The target is a bacterial GIY-YIG nuclease family protein: MRRHRYFVYILSNKYDTTLYIGFTNDLRRRLTEHREKLSEFSSKYRLTKLVYFEEHQYVLNARQRERTLKHWNREWKDKLVSDVNPDWRDLSDQIPLD

The starting antibody Fv, its heavy (HC) and light (LC) chains each numbered sequentially: VH: QVQLQESGPGLVKPSETLSLTCTVSGFSISRASVHWVRQAPGKGLEWLGVISHNGKISYNTPFTSRLTISVDTSKNQFSLKLSSVTAADTAVYYCARYWSAALDHWGQGTLVTVSS VL: EIVLTQSPDFQSVTPKEKVTITCRASQSVGAFLHWYQQKPDQSPKLLIKHATALQSGIPSRFSGSGSGTDFTLTINSLEAEDAATYYCQQTNKTPNTFGQGTKLEIK

Here is the predicted structure of the unmutated complex.
């Protein structure tokens, strides 16, 4: 039952200049992986702020959604985020509990 | 569980003010847009307005002089007031949540009839 | 204001057929076009968000395509329960607008 939850999500860096789009069946674990202290760059380039997520029941729909979002231009991605998160704040506290 | 429920009087006299509330649960109202949509009997959907995540309000153009949308966060309630009503305002009124992409949860709707 | 024009207004359809409904916007809405289903005496139900993304709990026979001004909702192998009125909605600009609706009935 809980294994049928899939997430498509967007991370940003601190300055919201770079976006990363991903998909996972365990959003909390995936965020932890993104936030590991093995730093290749200064903190300003780390993609660790969760600015958007959406839930899917079926893995194929989530994968197609991820591919679609990756091909969107930046203006469309910005509107997607701003419509639900106008302050571009970290939404980690909104991840559904299992 | 996300829920929205409209309530208010089912009958309003012409020239008076239609007043509705939308009581919500299962999500933070400070983090969602709530939209109002109406549907006259046998007709299509008509967007009335929205109160956005940051409290900004936008109204559909024909309604800017008559429509007021508000929120009471302490009561988890959104309100709609439409002044100077006529028979043309007879409709089912819906509140709906904009979360993640679109209007993903709708209230059951409440019929308001404008009649003498 | 962005006008959404749906086609057809009405269609009588046979079960198991493929059904296509179109929505044309008077100006570009990017990907911010959504599809809803409404059965008699019920609230609208979200089917497709952002032109192509199937909402959780919606059968896979529903799909959406398009961007900009031209959008399509497809029901692949229609079922009797799909008899309803279908609406497109744009959220690219306020006022957010709906199409006039497409009513599907079963032959």
């Amino acid at each position: 039952m809980r294994r049928h939850r899939y997430f498509v999500y967007i991370l940003s860096n601190k300055y919201d200049t770079t976006l990363y789009i991903g998909f996972t069946n365990d959003l909390r674990r995936r965020l932890t992986e993104h936030r590991e202290k093995l730093s290749e760059f200064s903190s300003k380039y780390r993609l660790t702020k969760l600015v958007y997520f959406e839930e899917h029941q079926y893995v194929l729909n989530a994968r197609q959604r991820e591919r679609t979002l990756k091909h969107w231009n930046r203006e469309w991605k910005d509107k997607l985020v701003s419509d639900v998160n106008p302050d571009w704040r970290d939404l980690s506290d909104q991840i559904p509990l299992d | 569980q996300v829920q929205l429920q409209e309530s208010g009087p089912g009958l309003v006299k012409p020239s008076e003010t239609l007043s509705l509330t939308c009581t919500v649960s299962g999500f933070s109202i400070s983090r969602a847009s709530v939209h109002w949509v109406r549907q006259a009997p046998g007709k299509g959907l008509e967007w009335l307005g929205v109160i956005s995540h940051n409290g900004k309000i936008s109204y559909n153009t024909p309604f800017t002089s008559r429509l007021t949308i508000s929120v009471d966060t302490s009561k988890n309630q959104f309100s709609l007031k439409l002044s100077s009503v006529t028979a043309a305002d007879t409709a089912v009124y819906y509140c709906a949540r904009y979360w993640s992409a679109a209007l993903d949860h709708w209230g059951q709707g409440t019929l308001v009839t404008v009649s003498s | 204001e962005i006008v959404l024009t749906q086609s057809p207004d009405f269609q009588s359809v046979t079960p198991k057929e493929k059904v296509t409904i179109t929505c044309r916007a008077s100006q570009s809405v990017g990907a911010f076009l959504h599809w809803y289903q409404q059965k008699p005496d019920q609230s609208p139900k979200l089917l497709i968000k952002h032109a192509t993304a199937l909402q959780s709990g919606i059968p896979s026979r529903f799909s959406g395509s398009g961007s900009g001004t031209d959008f399509t909702l497809t029901i692949n192998s229609l079922e009797a329960e799909d008899a309803a009125t279908y609406y497109c909605q744009q959220t690219n600009k306020t006022p957010n607008t709906f199409g006039q609706g497409t009513k599907l009935e079963i032959k």

Every structure and binding outcome here is a computed prediction, and none comes from an experiment.

Trial 1 pairs HC H53→N/LC S56→H, and predicted binding is unchanged. The asparagine stays against target P86 and trades packing on V84 for a hydrogen bond to its backbone. The new histidine packs and hydrogen-bonds with target Q57, whose backbone the serine bonded. These look like even exchanges, and the starting sequence remains the working design.

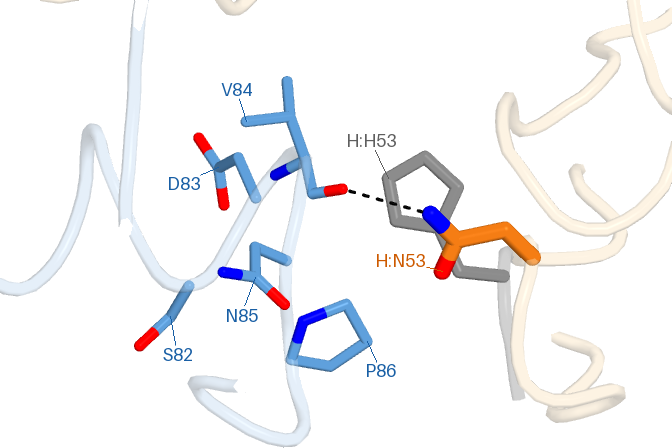
HC H53→N near target V84 and P86, with the old side chain gray, the new one orange and target residues blue. Here and below, any dashes link polar atoms that lie close in one sampled model; the text goes by what most predictions agree on, which may be fewer bonds.

Trial 2, HC Y98→K, is predicted to be neutral. Tyrosine lies against target D83 and hydrogen-bonds to it, whereas lysine only grazes it, forming no salt bridge despite the opposite charge. Tyrosine stays.

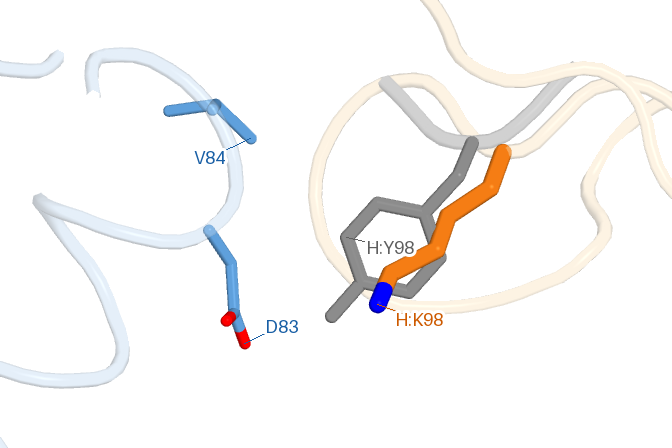
HC Y98→K beside target D83 and V84.

In trial 3, HC S33→Q/HC A101→L gives a predicted gain and enters the working design. Alanine hardly reached target V84, but leucine settles against K79, L80 and D83, and the backbones of HC L101 and HC S100 both hydrogen-bond to target D83. A better-seated CDR-H3 probably outweighs the contacts lost by HC R31, HC H53 and LC T91. HC position 33 has no stable contact before or after, though the pairing leaves its share unknown.

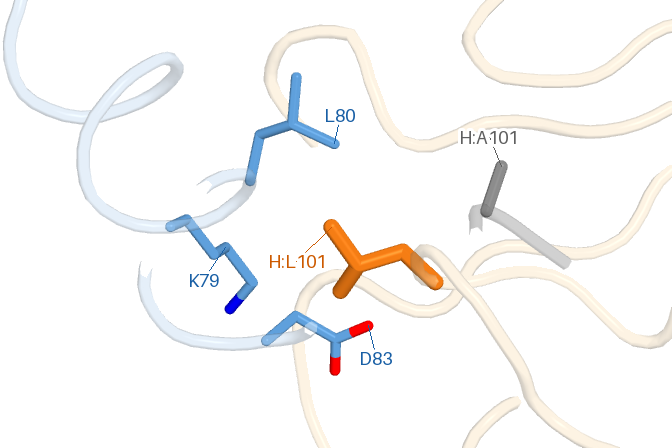
HC A101→L with target K79, L80 and D83, the old binder superposed on the new pose.

With HC R31→S/LC N92→D in trial 4, predicted binding holds level. Serine removes a positive charge near target R89, and aspartate adds a salt bridge to target K79 while keeping the backbone bond. Both look favorable, but HC S100 also exchanges its bond to target D83 for one to Y52, which may offset them. Neither swap is kept.

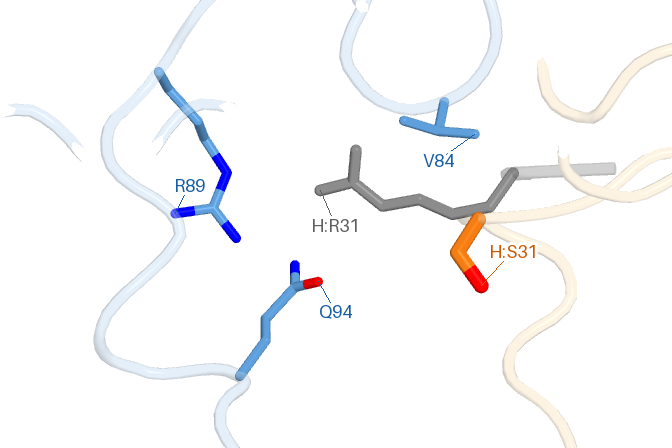
HC R31→S with target V84, R89 and Q94.

Trial 5 makes HC Y98→Q, which is predicted to strengthen binding and is carried forward. Glutamine keeps the hydrogen bond to target D83 without the ring's packing. HC Q33 now bonds to that aspartate too, HC R31 forms a salt bridge with target D87, and HC H53 regains target P86, although HC L101 leaves target L80. The slimmer side chain may let its neighbors settle around the aspartate.

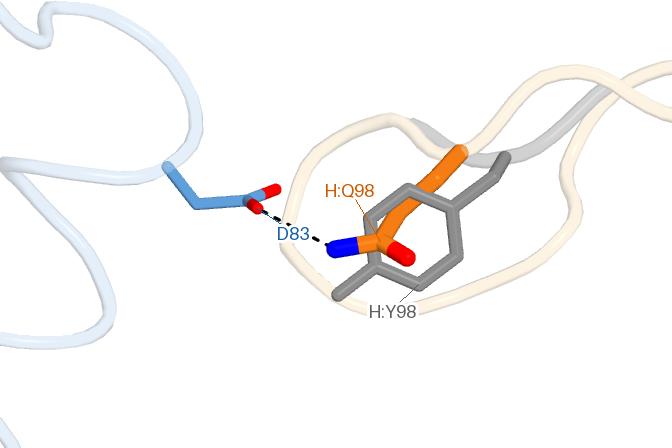
HC Y98→Q next to target D83.

Trial 6, LC F32→V, brings a large predicted loss and is discarded. This CDR-L1 ring rests against target W72, W76 and K79. Valine holds none of them, and LC A31 loses target W76 as well. A short branched side chain apparently cannot cover this aromatic patch.

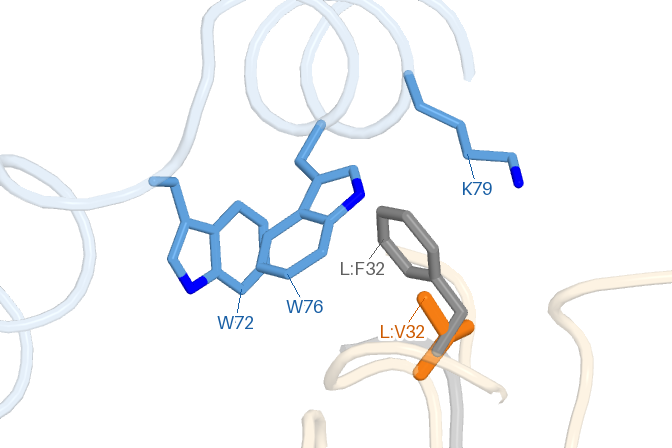
LC F32→V with target W72, W76 and K79.

In trial 7, LC F32→Y/LC L54→F is expected to hurt. Tyrosine preserves the ring contacts and adds hydrogen bonds to the backbone of target W76 and L80, while the new phenylalanine rests on target N61, which leucine only brushed. LC K49 does come close to target R65, a possible repulsion, but the contacts offer no clear explanation. Both swaps are dropped.

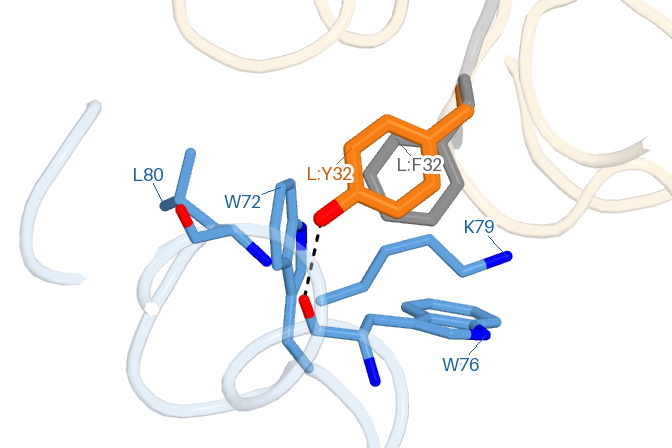
LC F32→Y among target W72, W76, K79 and L80.

Trial 8 combines HC S100→A/LC A53→L, and predicted binding is stronger, so both join the working design. The alanine keeps the backbone bond to target D83, the leucine lies against target R65 as its predecessor did, and HC R31 picks up target P86. Leucine may cover more of the target arginine's aliphatic stem, or removing the serine hydroxyl may make burial cheaper. The two effects cannot be separated.

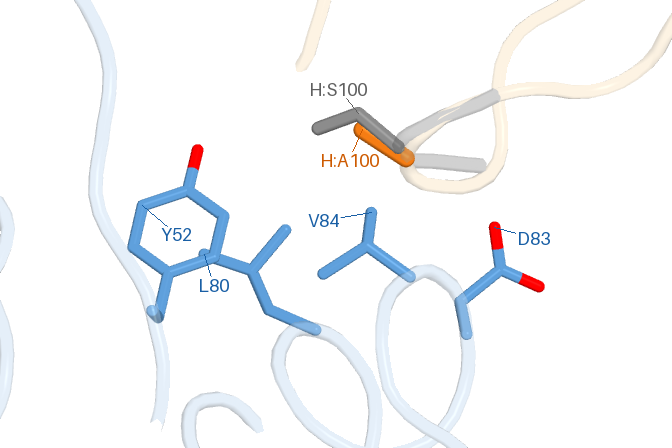
HC S100→A with target Y52, L80, D83 and V84.

LC H50→R/LC N92→S, in trial 9, is predicted to be strongly deleterious and is set aside. The histidine hydrogen-bonded to target R65 and touched W72, and the asparagine bonded to target K79. The variant cannot be placed reliably, so its contacts are unknown. An arginine facing target R65 is a plausible cause, but the serine may contribute.

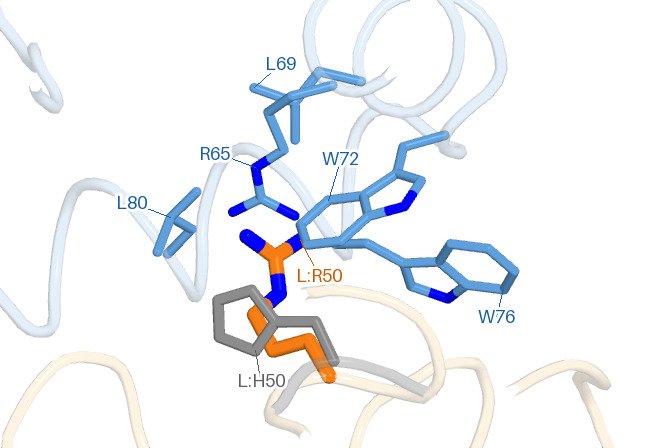
LC H50→R near target R65, W72 and W76, the variant superposed on the earlier design's pose.

Trial 10 tries HC R31→Y/LC N92→W, with no appreciable predicted change. Tyrosine gives up the arginine's contacts with target P86 and D87. Tryptophan loses the side-chain bond to target K79 but keeps the backbone bond and spreads across E75, W76 and K79. Gains and losses may cancel, and the working design stands.

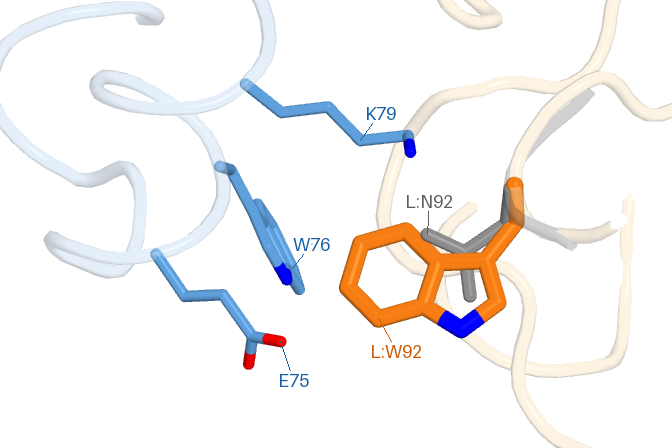
LC N92→W beside target E75, W76 and K79.

For trial 11, HC A100→S/LC A31→F, predicted binding is weaker, and neither swap stays. Serine retains the backbone bond to target D83, and phenylalanine meets target W72 and W76 as alanine did. The contacts do not explain the loss, which could reflect the restored hydroxyl or the added bulk.

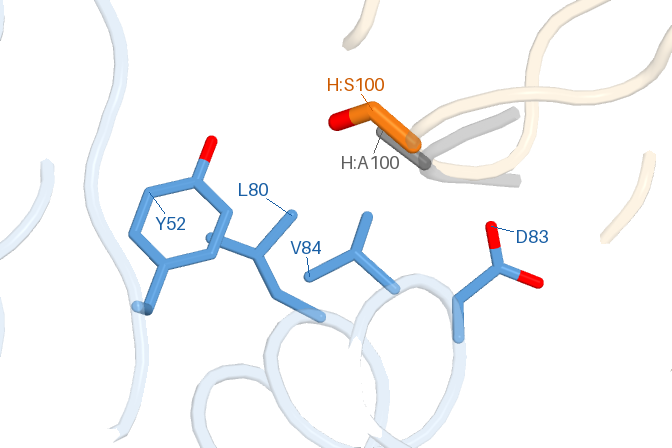
HC A100→S with target Y52, L80, D83 and V84.

Trial 12, HC L101→Y/LC G30→R, is predicted to weaken binding sharply and is rejected. Leucine sat against target K79 and D83, and glycine just reached target W76. No trustworthy pose emerges for the variant, so crowding by either larger side chain is only a guess.

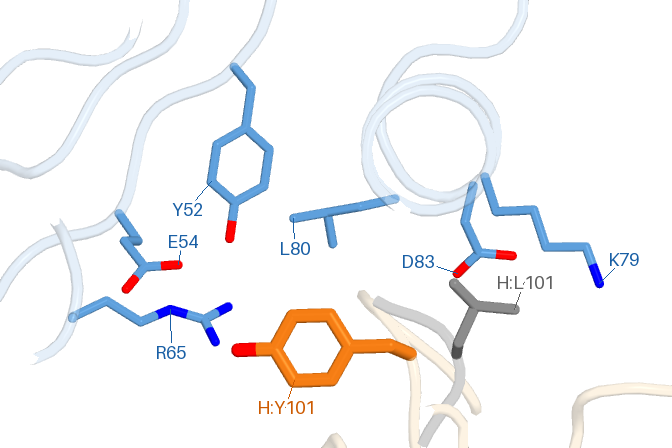
HC L101→Y near target K79, L80 and D83, the variant overlaid on the earlier design's pose.

In trial 13, HC H53→L/HC Q98→E is predicted to be neutral and is not adopted. Leucine covers target V84 and P86 but loses the histidine's bond to the D83 backbone. Glutamate replaces a hydrogen bond to target D83 with a nearby like charge, and HC R31 loses its salt bridge. That is surprisingly well tolerated, perhaps because HC Q33 gains a bond to the target D83 backbone and LC L53 reaches target H56.

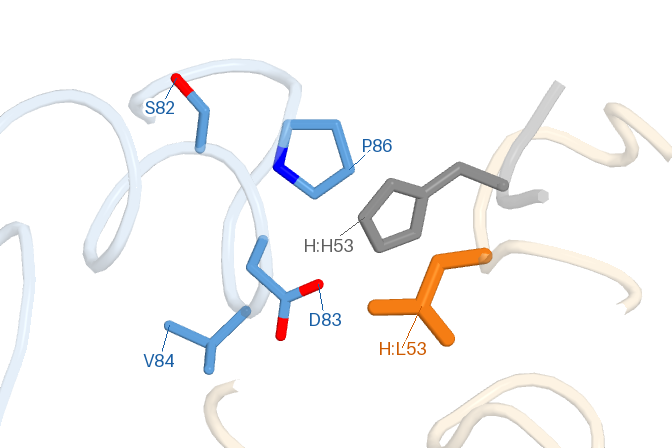
HC H53→L with target D83, V84 and P86.

Trial 14 makes HC R31→Q/LC F32→L, a large predicted loss that leaves the working design in place. Glutamine forfeits target P86 and D87, while leucine only skims target W72 and K79 and misses W76. Since losing HC R31 was tolerated in other pairs and LC F32→V was very costly alone, the missing ring is the likelier cause.

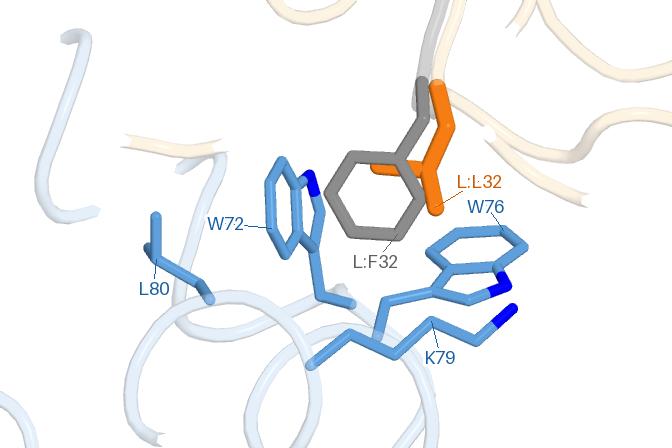
LC F32→L with target W72, W76, K79 and L80.

With HC W99→L/LC A31→V in trial 15, predicted binding is about the same, and neither swap is retained. Leucine makes only glancing contact with target D83 and V84, where tryptophan rested on V84. Valine maintains the contacts with target W72 and W76. Both sites seem to accept a moderately sized nonpolar residue, at least together.

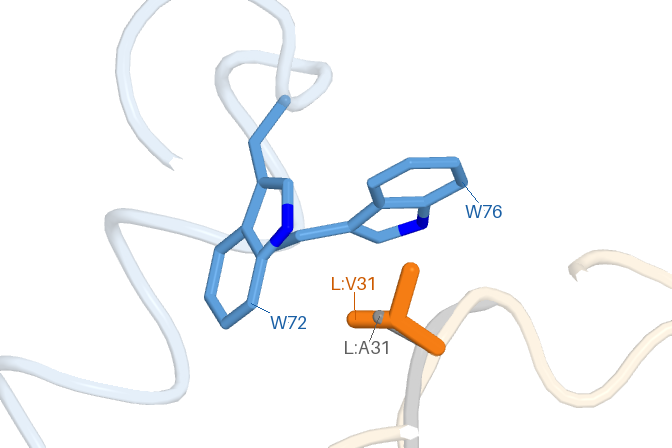
LC A31→V beside target W72 and W76.

Trial 16, HC W99→A/HC L101→K, is expected to hurt badly and is dropped. Alanine loses target V84. Lysine holds on to target D83 but no longer contacts K79, whose positive charge it shares. HC R31 and HC Q33 lose their contacts too, suggesting that nonpolar bulk in CDR-H3 helps seat the neighboring loop.

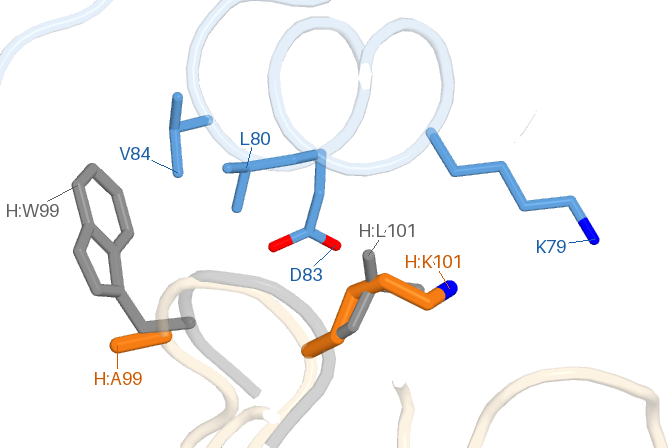
HC W99→A/HC L101→K with target K79, L80, D83 and V84.

In trial 17, HC R31→E/LC L53→S is predicted to be deleterious and is not kept. Glutamate loses the packing on target P86 and the salt bridge to D87. Serine still meets target R65, now joined by packing from LC H50, but offers less nonpolar surface. Either swap could be responsible.

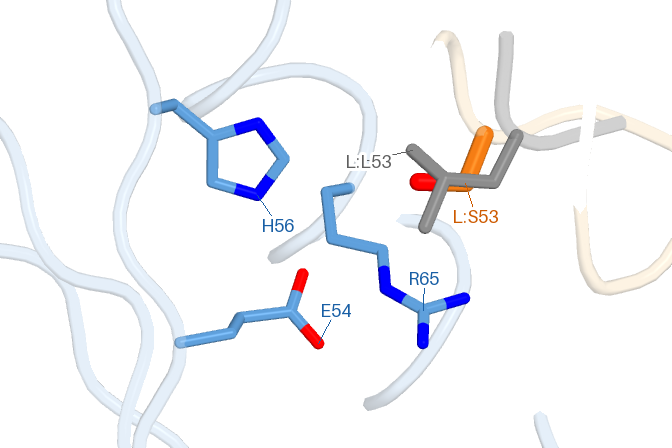
LC L53→S near target E54, H56 and R65.

The best design is the working design from trial 8, carrying HC S33→Q/HC Y98→Q/HC S100→A/HC A101→L/LC A53→L. Its modelled interface is confident, and its predicted binding is far stronger than at the start.

Its sequence: VH: QVQLQESGPGLVKPSETLSLTCTVSGFSISRAQVHWVRQAPGKGLEWLGVISHNGKISYNTPFTSRLTISVDTSKNQFSLKLSSVTAADTAVYYCARQWALALDHWGQGTLVTVSS VL: EIVLTQSPDFQSVTPKEKVTITCRASQSVGAFLHWYQQKPDQSPKLLIKHATLLQSGIPSRFSGSGSGTDFTLTINSLEAEDAATYYCQQTNKTPNTFGQGTKLEIK

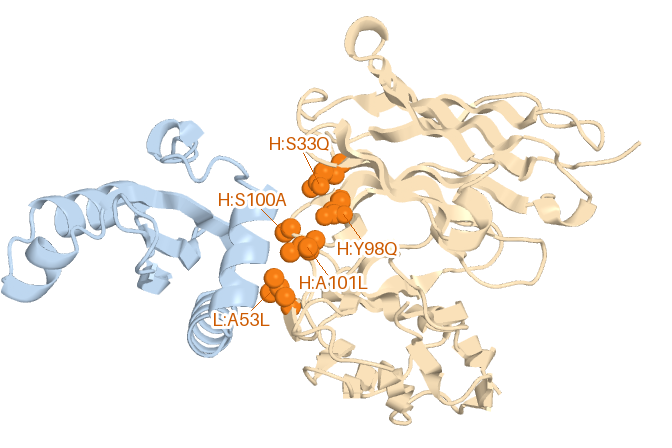
The final complex, with the target pale blue, the binder pale orange and side chains that differ from the start as orange spheres.

The predictions favor a binder that covers the target's tryptophan patch and surrounds its D83 with hydrogen bonds. Against target W72 and W76, the clearest preference is phenylalanine at LC 32, with a small nonpolar neighbor at LC 31. Around target D83, they favor glutamines at HC 33 and HC 98, backbone bonds from HC A100 and HC L101, and nonpolar bulk at HC 99 and HC 101. Of these HC choices, only glutamine at 98 shows a predicted gain in isolation. LC H50 and LC L53 hold target R65 by a hydrogen bond and packing, while HC 31, HC 53 and LC 92 appear more permissive.

The predictions argue most directly against replacing the LC 32 ring with an aliphatic side chain. On the weaker evidence of paired swaps, they also disfavor arginine at LC 30 or LC 50, phenylalanine at LC 31, serine at LC 53, and lysine or tyrosine at HC 101.